Side-chain substitutions in a minibinder against a Sphingomonas STAS/SEC14 domain protein

The target was a STAS/SEC14 domain-containing protein from Sphingomonas, and the binder was a largely helical miniprotein of 91 residues.

Target sequence: MSTHFHPLMLSAPAYTIDEDESAGIVRMMVEGFFDQDILARHFDDNAAFVRRWRAAGRPIRVLIDANRLLPHTPQNQAFVMRSFERIYRPGDRVAILVGSSLVKMQMRRTHSFGEIIQFFLSEQGAVTWLKAYDL

Starting binder sequence: DVEELIRLVKKYAKSFKSKEDYKKALKKLVDFVEEHDLNLDDIVDFLEDRYFDLDDEDDRDAVEELRELAENGDLEKLIFYIQYFFIFLAQ

Backbone model:
């Protein structure tokens, strides 16, 4: 008898935030199915690091590994969108790694932050974009 | 019947509120496919014809991914991502 659950359904909700000042990139990982409490904590931590990096004169460049993230409920998705808008500004770059082309397509359809947020299937492409200078 | 499968996917996507809802729906949908001996390529054909614009590169990439899952016989993974797709459309 095969299991009827995708391996991603086994992940407990978790996130990490690792500030790599020498690389100029903040690396995050998000996984599992987030409830409102975990989301609120995650974005409070985002706001805190953004304030510190701006105060230090550092550009905001974020890499989020979302390969193991499950879909949000509509309420939580709305909270995510409001939180990104509250914390990030034009000139910031947030690269989100996703695990499938279908997920990438769907994420791009709902995230209308144009120049701030982009989605990638590979870390190399994401890091290249995060480090690219404006022309 | 592939149409009935997709109707069930849409129904479950509209009521999605938790991880447990997703798990329950996944099990029911996989069971439906197995019980009706549905052809996975037919499922992808149905979705391609109705939900994707192949003039769009992202849509082509997404369909190609679904096609690979069907060709590999990855039923659970195929249904998982079909659910993901419709949960998003239901918003």
């Amino acid at each position: 008898m095969s299991t009827h659950f995708h391996p991603l359904m086994l992940s407990a909700p978790a996130y990490t935030i690792d500030e790599d000042e020498s690389a100029g990139i903040v690396r995050m990982m998000v996984e599992g199915f987030f409830d409102q409490d975990i989301l609120a904590r995650h974005f409070d931590d985002n706001a805190a690091f953004v304030r510190r990096w701006r105060a230090a004169g550092r550009p905001i460049r974020v890499l989020i590994d979302a390969n193991r993230l499950l879909p949000h409920t509509p309420q939580n998705q709305a909270f995510v969108m409001r939180s990104f808008e509250r914390i990030y500004r034009p000139g910031d770059r947030v690269a989100i790694l996703v695990g499938s082309s279908l997920v990438k397509m769907q994420m791009r359809r709902t995230h209308s932050f144009g120049e701030i947020i982009q989605f990638f299937l590979s870390e190399q492409g994401a890091v290249t974009w995060l480090k690219a200078y404006d022309l | 019947d592939v149409e009935e499968l997709i109707r069930l996917v849409k129904k479950y996507a509209k009521s999605f509120k938790s991880k447990e809802d997703y798990k329950k729906a996944l099990k029911k949908l996989v069971d439906f496919v197995e019980e009706h001996d549905l052809n996975l390529d037919d499922i992808v054909d149905f979705l391609e014809d109705r939900y994707f614009d192949l003039d769009d590169e992202d849509d082509r990439d997404a369909v190609e991914e679904l096609r690979e899952l069907a060709e590999n016989g990855d039923l659970e993974k195929l249904i998982f991502y079909i659910q993901y797709f419709f949960i998003f459309l239901a918003q």

The site on the target had two main parts. One was a mostly hydrophobic surface formed by Phe5, Leu8, Met9, Phe33 and the loop containing Leu70 and Pro71. The other was the helix from Ser101 to Thr110, which followed Ser100 and presented nonpolar side chains (Leu102, Val103, Met105) alongside polar and basic ones (Gln106, Arg108, Arg109). In the starting design, binder helix 2 and the loop before it met the first part, helix 4 met the second, and helix 5 spanned both.

All structures and binding outcomes described here were computed, and none was measured. Each mutant carried a single substitution and was compared with the baseline, meaning the best design up to that point.

1. In simulations of the complex, the mutant with valine in place of Phe80 was predicted to bind less favorably than the baseline. From binder helix 5, the phenylalanine had rested against His6, Leu8, Met9 and Leu70 of the target, whereas valine reached only Phe5. Binder Lys19 and Tyr81 also lost some packing, although Phe88 gained contact with target Pro71. Valine was probably too small to cover this broad hydrophobic patch, and Phe80 was retained.

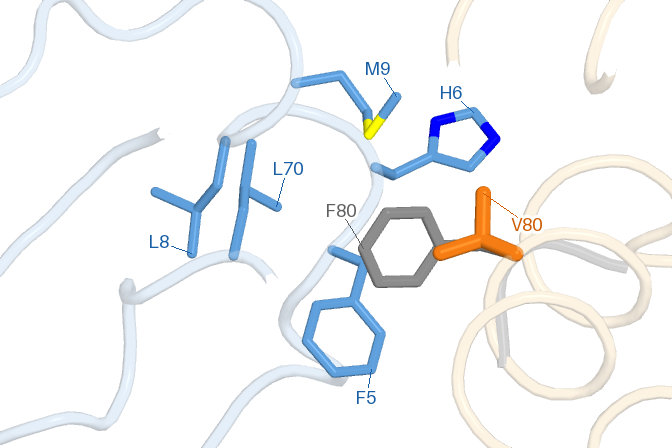
Valine in place of binder Phe80, with the old side chain in gray, the new one in orange, and target Phe5, His6, Leu8, Met9 and Leu70 in blue. Throughout, dashed lines are the polar contacts of just the one model drawn; a bond that most other predictions lack is treated as absent in the text.

2. The predicted effect of isoleucine in place of Glu65 was to reduce binding sharply. This helix 4 glutamate had lain against target Ser100 and Ser101, hydrogen bonding to Ser100 and to the backbone of Ser101 and Leu102. A carboxylate suits the start of a helix, where backbone amides lack partners, and isoleucine cannot accept such bonds. Their loss was a plausible cause, but the mutant could not be placed reliably on the target, so its contacts were unknown. Glu65 was kept.

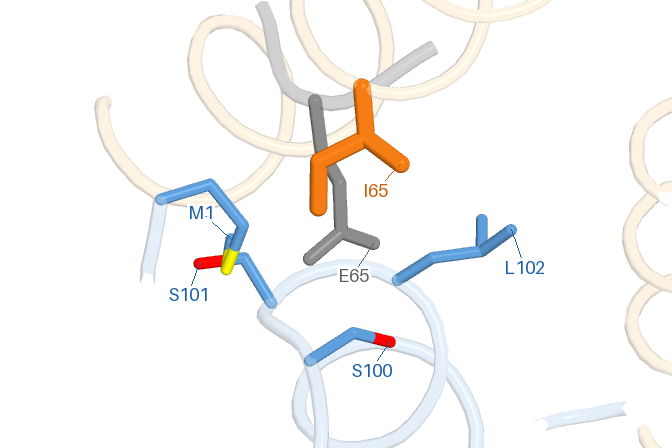
Isoleucine in place of binder Glu65, shown with target Ser100, Ser101 and Leu102.

3. The mutant with histidine in place of Lys27 was expected to bind about as well as the baseline. Neither side chain made a lasting contact with the target from this position in helix 2, which suggested that the length and charge of the lysine mattered little to the interface. The substitution was not carried forward.

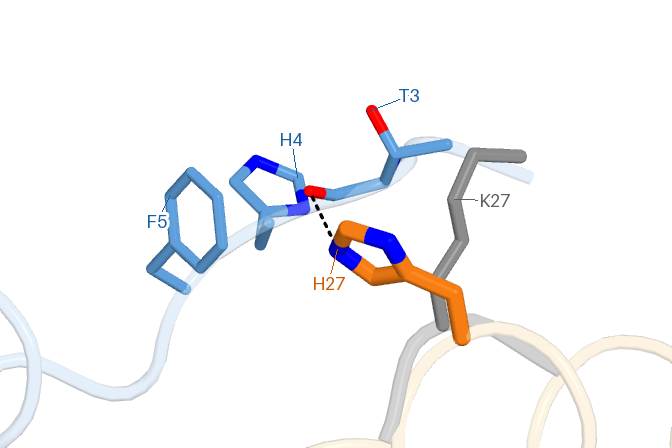
Histidine in place of binder Lys27, shown with target Thr3, His4 and Phe5.

4. With asparagine in place of Phe52, the modelled complex was less favorable than that of the baseline. The phenylalanine had extended from a binder loop onto target Leu102 and Met105, while the small, polar asparagine found no stable partner. New salt bridges joined binder Asp56 to target Arg108 and binder Asp58 to target Lys104, but they apparently could not offset the lost hydrophobic cover and the contacts shed by binder Lys19 and Asp58. Phe52 stayed.

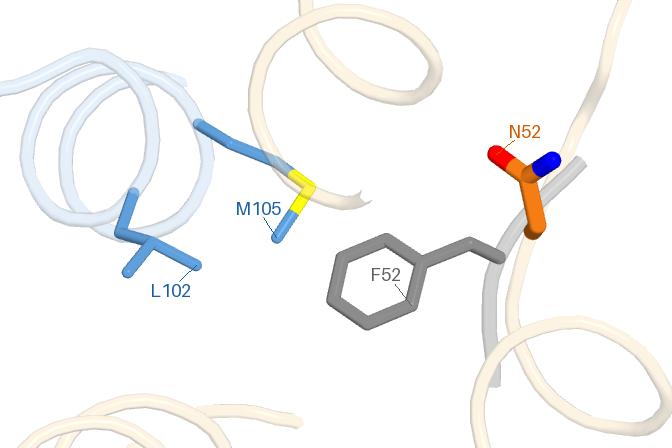
Asparagine in place of binder Phe52, shown with target Leu102 and Met105.

5. Aspartate in place of Glu34 did essentially nothing to predicted binding. The glutamate, in helix 2, had only grazed target Ser2, and the shorter aspartate kept the charge without any persistent contact. Elsewhere, binder Leu66 and Tyr84 gained packing and Glu76 lost some. Position 34 appeared to be peripheral, and the baseline was unchanged.

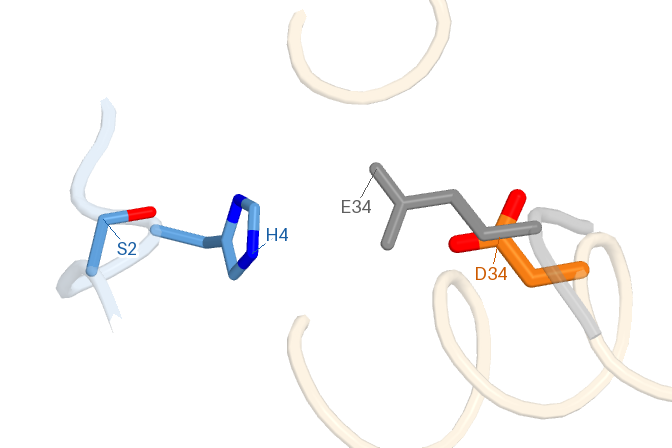
Aspartate in place of binder Glu34, shown with target Ser2 and His4.

6. The mutant with isoleucine in place of Phe88 was predicted to bind more avidly than the baseline. On helix 5, the phenylalanine had lain against target Gln106 and Thr110; isoleucine kept Gln106 and exchanged Thr110 for Met107. A turn away, binder Tyr84 gained a hydrogen bond to the backbone of target Leu69 and contact with Leu70, while binder Phe16 lost target Thr73. The compact, branched side chain may have let helix 5 settle better across the site. This mutant became the baseline.

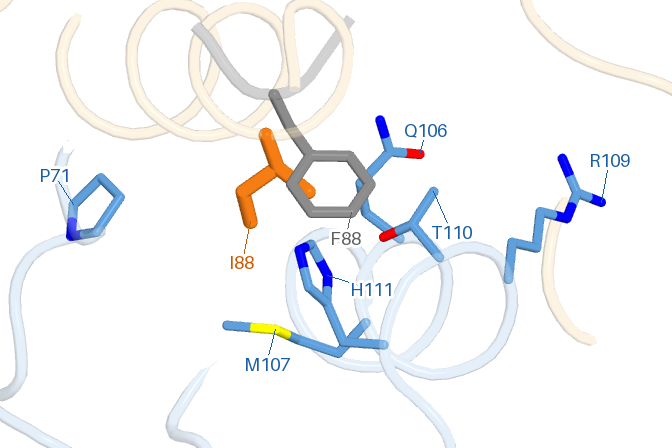
Isoleucine in place of binder Phe88, shown with target residues including Gln106, Met107 and Thr110.

7. In simulations, the mutant with glutamate in place of Asp61 was predicted to bind about as favorably as the baseline. The helix 4 aspartate had scarcely reached target Ser101, whereas the longer glutamate leaned on it and formed a salt bridge with Lys104. Exposed ion pairs often yield little once the costs of shedding water and ordering flexible side chains are paid, which may have been the case here. Asp61 was retained.

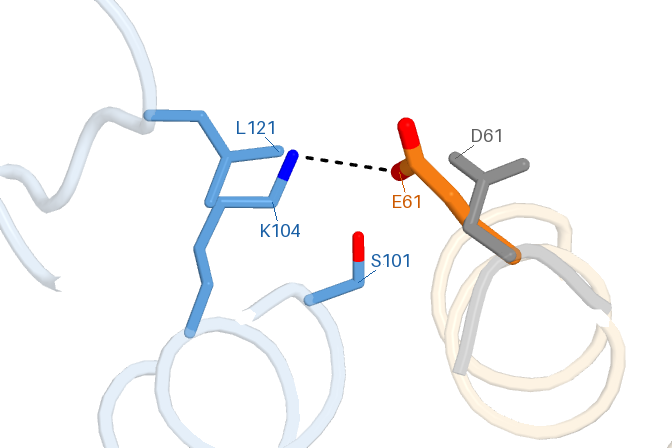
Glutamate in place of binder Asp61, shown with target Ser101, Lys104 and Leu121.

8. The computed effect of leucine in place of Ala62 was a large reduction in binding. The alanine methyl group had sat against target Leu102 and Met105, where binder helix 4 met the target helix. No dependable arrangement of the mutant complex emerged. Although leucine matched the nonpolar character of these neighbors, it was probably too bulky for the space between the helices, and Ala62 was kept.

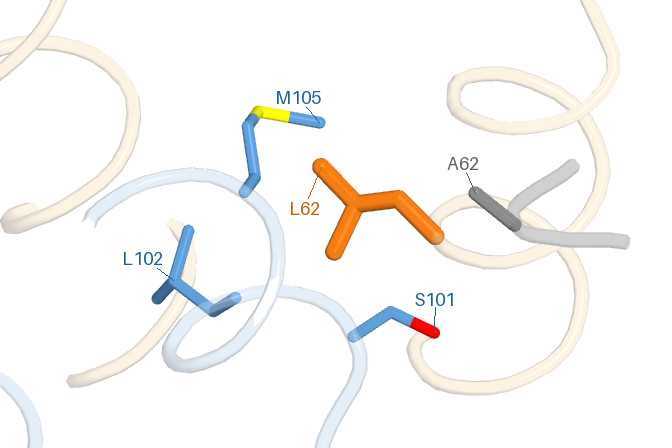
Leucine in place of binder Ala62, shown with target Ser101, Leu102 and Met105.

9. The mutant with tryptophan in place of Phe16 was expected to bind less avidly than the baseline. From the loop before helix 2, phenylalanine had contacted target Phe33 and Pro71. Tryptophan preserved both and added Thr73, so the contacts did not explain the decline. The larger ring may have been harder for the loop to accommodate. It was not adopted.

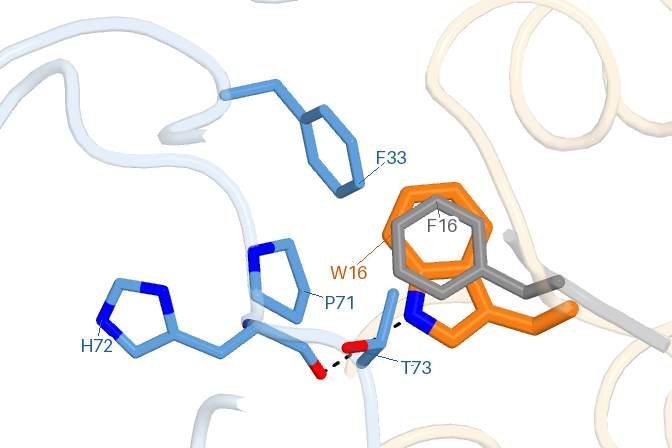
Tryptophan in place of binder Phe16, shown with target Phe33, Pro71, His72 and Thr73.

10. With arginine in place of Lys19, the modelled complex was about as favorable as that of the baseline. The helix 2 lysine had donated hydrogen bonds to the backbone of target Leu10 and Ser11 while lying along Leu10, Phe33 and Leu70. Arginine gave up Leu10 but maintained the Ser11 bond and the remaining packing. Both residues carry a charged donor on a long aliphatic stem, which probably made them interchangeable here. The baseline kept lysine.

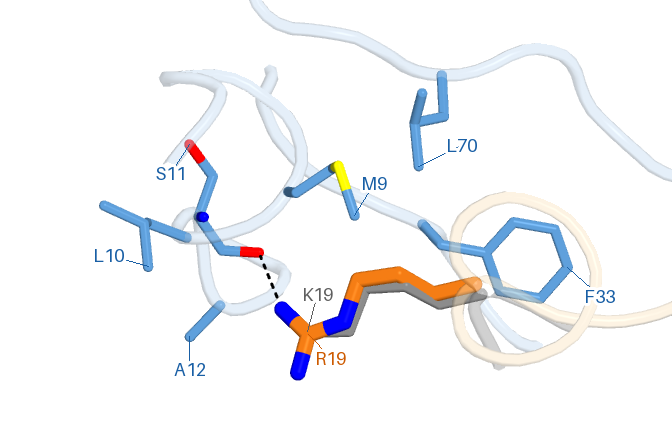
Arginine in place of binder Lys19, shown with target residues including Leu10, Ser11, Phe33 and Leu70.

11. Leucine in place of Ile87 reduced predicted binding relative to the baseline. Both isomers touched target Pro71 from helix 5, but in the mutant binder Tyr84 no longer rested on target Leu70. Moving the branch point of the side chain may therefore have disturbed the packing of a neighbor, even with size and hydrophobicity conserved. Ile87 remained.

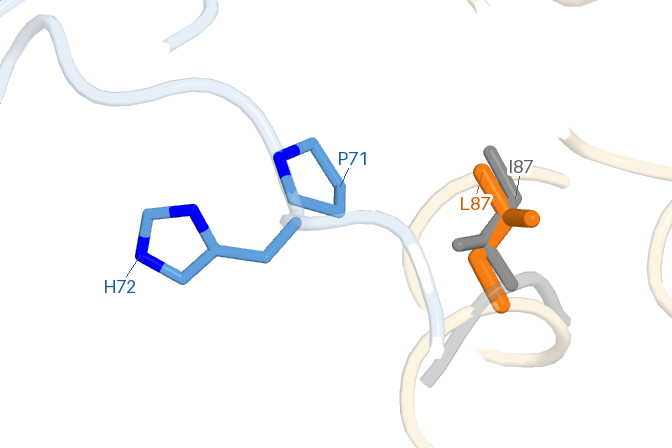
Leucine in place of binder Ile87, shown with target Pro71 and His72.

12. The mutant with phenylalanine in place of Ser18 was predicted to bind far less avidly than the baseline. At this loop position, either residue made only glancing contact with target Phe33. Binder Tyr84 lost target Leu70, while binder Tyr51 and Ile88 gained contacts with target Arg109 and Thr110, respectively. These shifts did not account for so large a decline. Serine often caps the start of a helix, so one possibility was that its removal unsettled helix 2. Ser18 was retained.

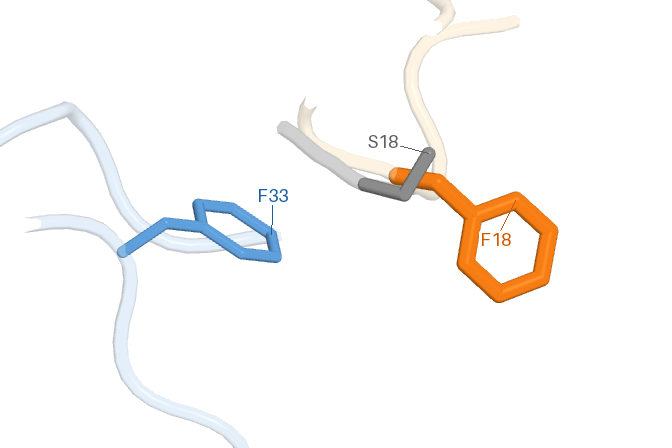
Phenylalanine in place of binder Ser18, shown with target Phe33.

13. In simulations, the mutant with phenylalanine in place of Lys19 was predicted to bind less favorably than the baseline. The ring covered target Leu10, Phe33 and Leu70 as lysine had, but could not hydrogen bond to the backbone of Leu10 or Ser11. Binder Phe80 also lost target Met9, while binder Phe16 regained target Thr73. Together with the tolerance of arginine, this suggested that position 19 needed a hydrogen bond donor as well as nonpolar surface. Lysine again stayed.

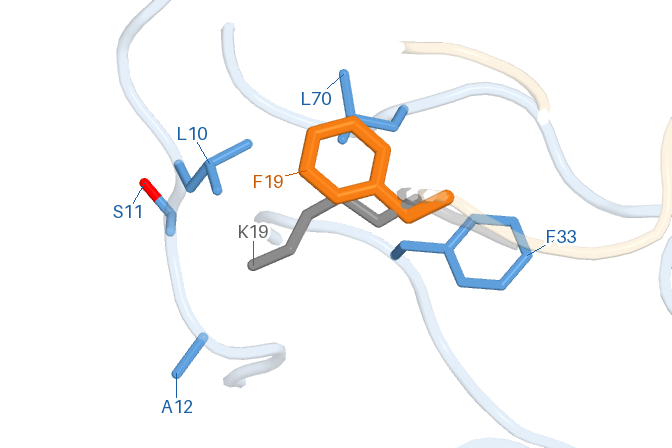
Phenylalanine in place of binder Lys19, shown with target Leu10, Ser11, Ala12, Phe33 and Leu70.

14. The predicted effect of threonine in place of Glu65 was to weaken binding greatly. Threonine formed a hydrogen bond to target Ser101, but did not reproduce the packing of the glutamate or its bonds to Ser100 and the Leu102 backbone. Since both isoleucine and threonine fared badly, the position seemed to require the reach and charge of glutamate, although the poor helix propensity of these two β-branched residues may also have contributed. The baseline was unchanged.

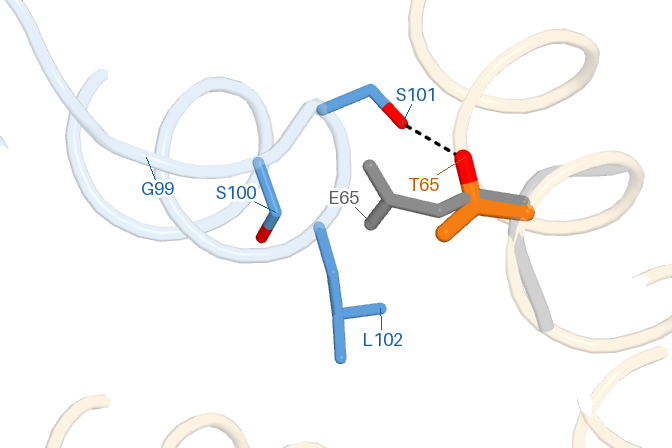
Threonine in place of binder Glu65, shown with target Gly99, Ser100, Ser101 and Leu102.

15. The mutant with isoleucine in place of Leu89 was expected to bind far more avidly than the baseline. Near the end of helix 5, leucine had merely brushed target Gln106, whereas isoleucine settled against it. The adjacent binder Ile88 added contacts with target Val103 and Thr110, although binder Phe85 lost target Met105 and binder Gln91 lost target Pro74. Branching closer to the backbone probably improved the fit between the two helices. This mutant, carrying both Ile88 and Ile89, became the baseline.

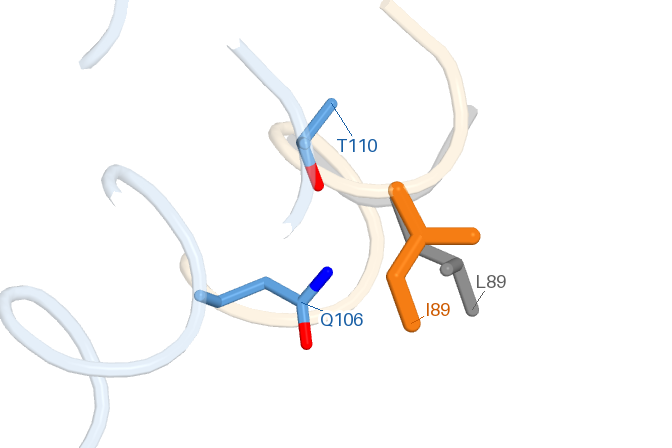
Isoleucine in place of binder Leu89, shown with target Gln106 and Thr110.

16. With methionine in place of Ile88, the modelled complex was much less favorable than that of the baseline. Isoleucine had engaged target Val103, Gln106, Met107 and Thr110, of which methionine held only Gln106 and Met107. Binder Ile89 lost target Gln106, and binder Gln91 lost a hydrogen bond to target His111, while the earlier packing of binder Phe85 and Gln91 returned. Like the comparison with phenylalanine, this pointed to a preference for a compact, branched shape over hydrophobicity alone. Ile88 was kept.

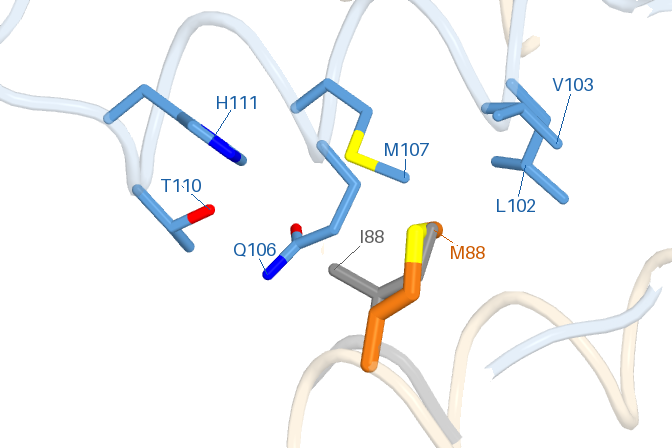
Methionine in place of binder Ile88, shown with target residues including Val103, Gln106, Met107 and Thr110.

17. Isoleucine in place of Lys23 lowered computed binding relative to the baseline. The lysine had stretched from helix 2 to lie on target Met9, whereas isoleucine made no sustained contact. Binder Lys19 also lost its hydrogen bond to the backbone of target Ser11, and gains at binder Phe16, Asp58 and Phe85 evidently did not compensate. Reach appeared to matter more than hydrophobicity here, and Lys23 was retained.

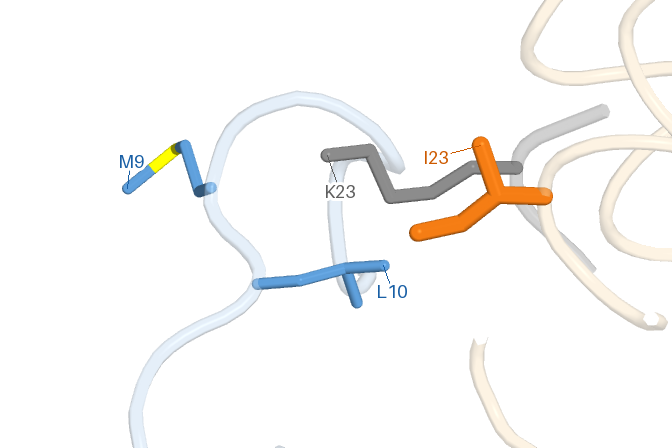
Isoleucine in place of binder Lys23, shown with target Met9 and Leu10.

The best design overall was mutant 15, with isoleucine in place of both Phe88 and Leu89. It was predicted to bind far better than the starting design, and its interface was modelled with confidence.

Final binder sequence: DVEELIRLVKKYAKSFKSKEDYKKALKKLVDFVEEHDLNLDDIVDFLEDRYFDLDDEDDRDAVEELRELAENGDLEKLIFYIQYFFIIIAQ

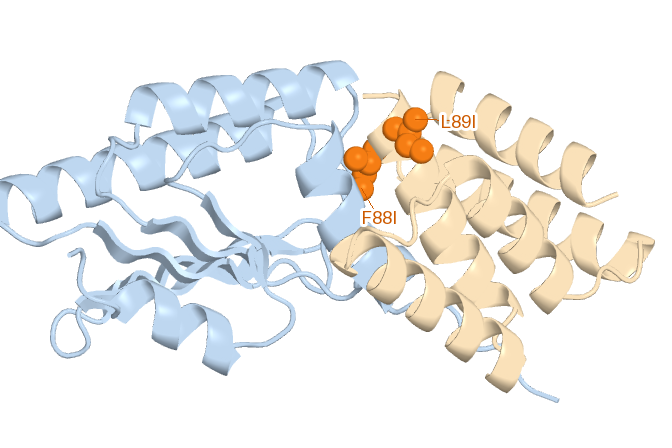
The whole final complex, with the target in pale blue, the binder in pale orange, and the substituted binder side chains Ile88 and Ile89 as orange spheres.

Taken together, the predictions favored a binder whose helix 5 fitted closely across both parts of the site. This meant a large aromatic residue at position 80 over target Leu8, Met9 and Leu70, isoleucine at 87 against target Pro71, and isoleucines at 88 and 89 around target Gln106. Target Leu102 and Met105 were best covered by phenylalanine at binder position 52 and a small alanine at 62. Among polar residues, the predictions favored glutamate at 65 to cap the target helix, a long cationic donor at 19 for the backbone of target Ser11, and lysine at 23 to reach target Met9.

They disfavored added bulk at binder positions 16, 18 and 62, smaller replacements for the rings at 52 and 80, and loss of the hydrogen bonds made by 19 and 65. Changes at 27 and 34 and an extra salt bridge from 61 offered no clear advantage. Predicted binding gained most from matching side-chain shape to the target helix, where even the choice between leucine and isoleucine mattered.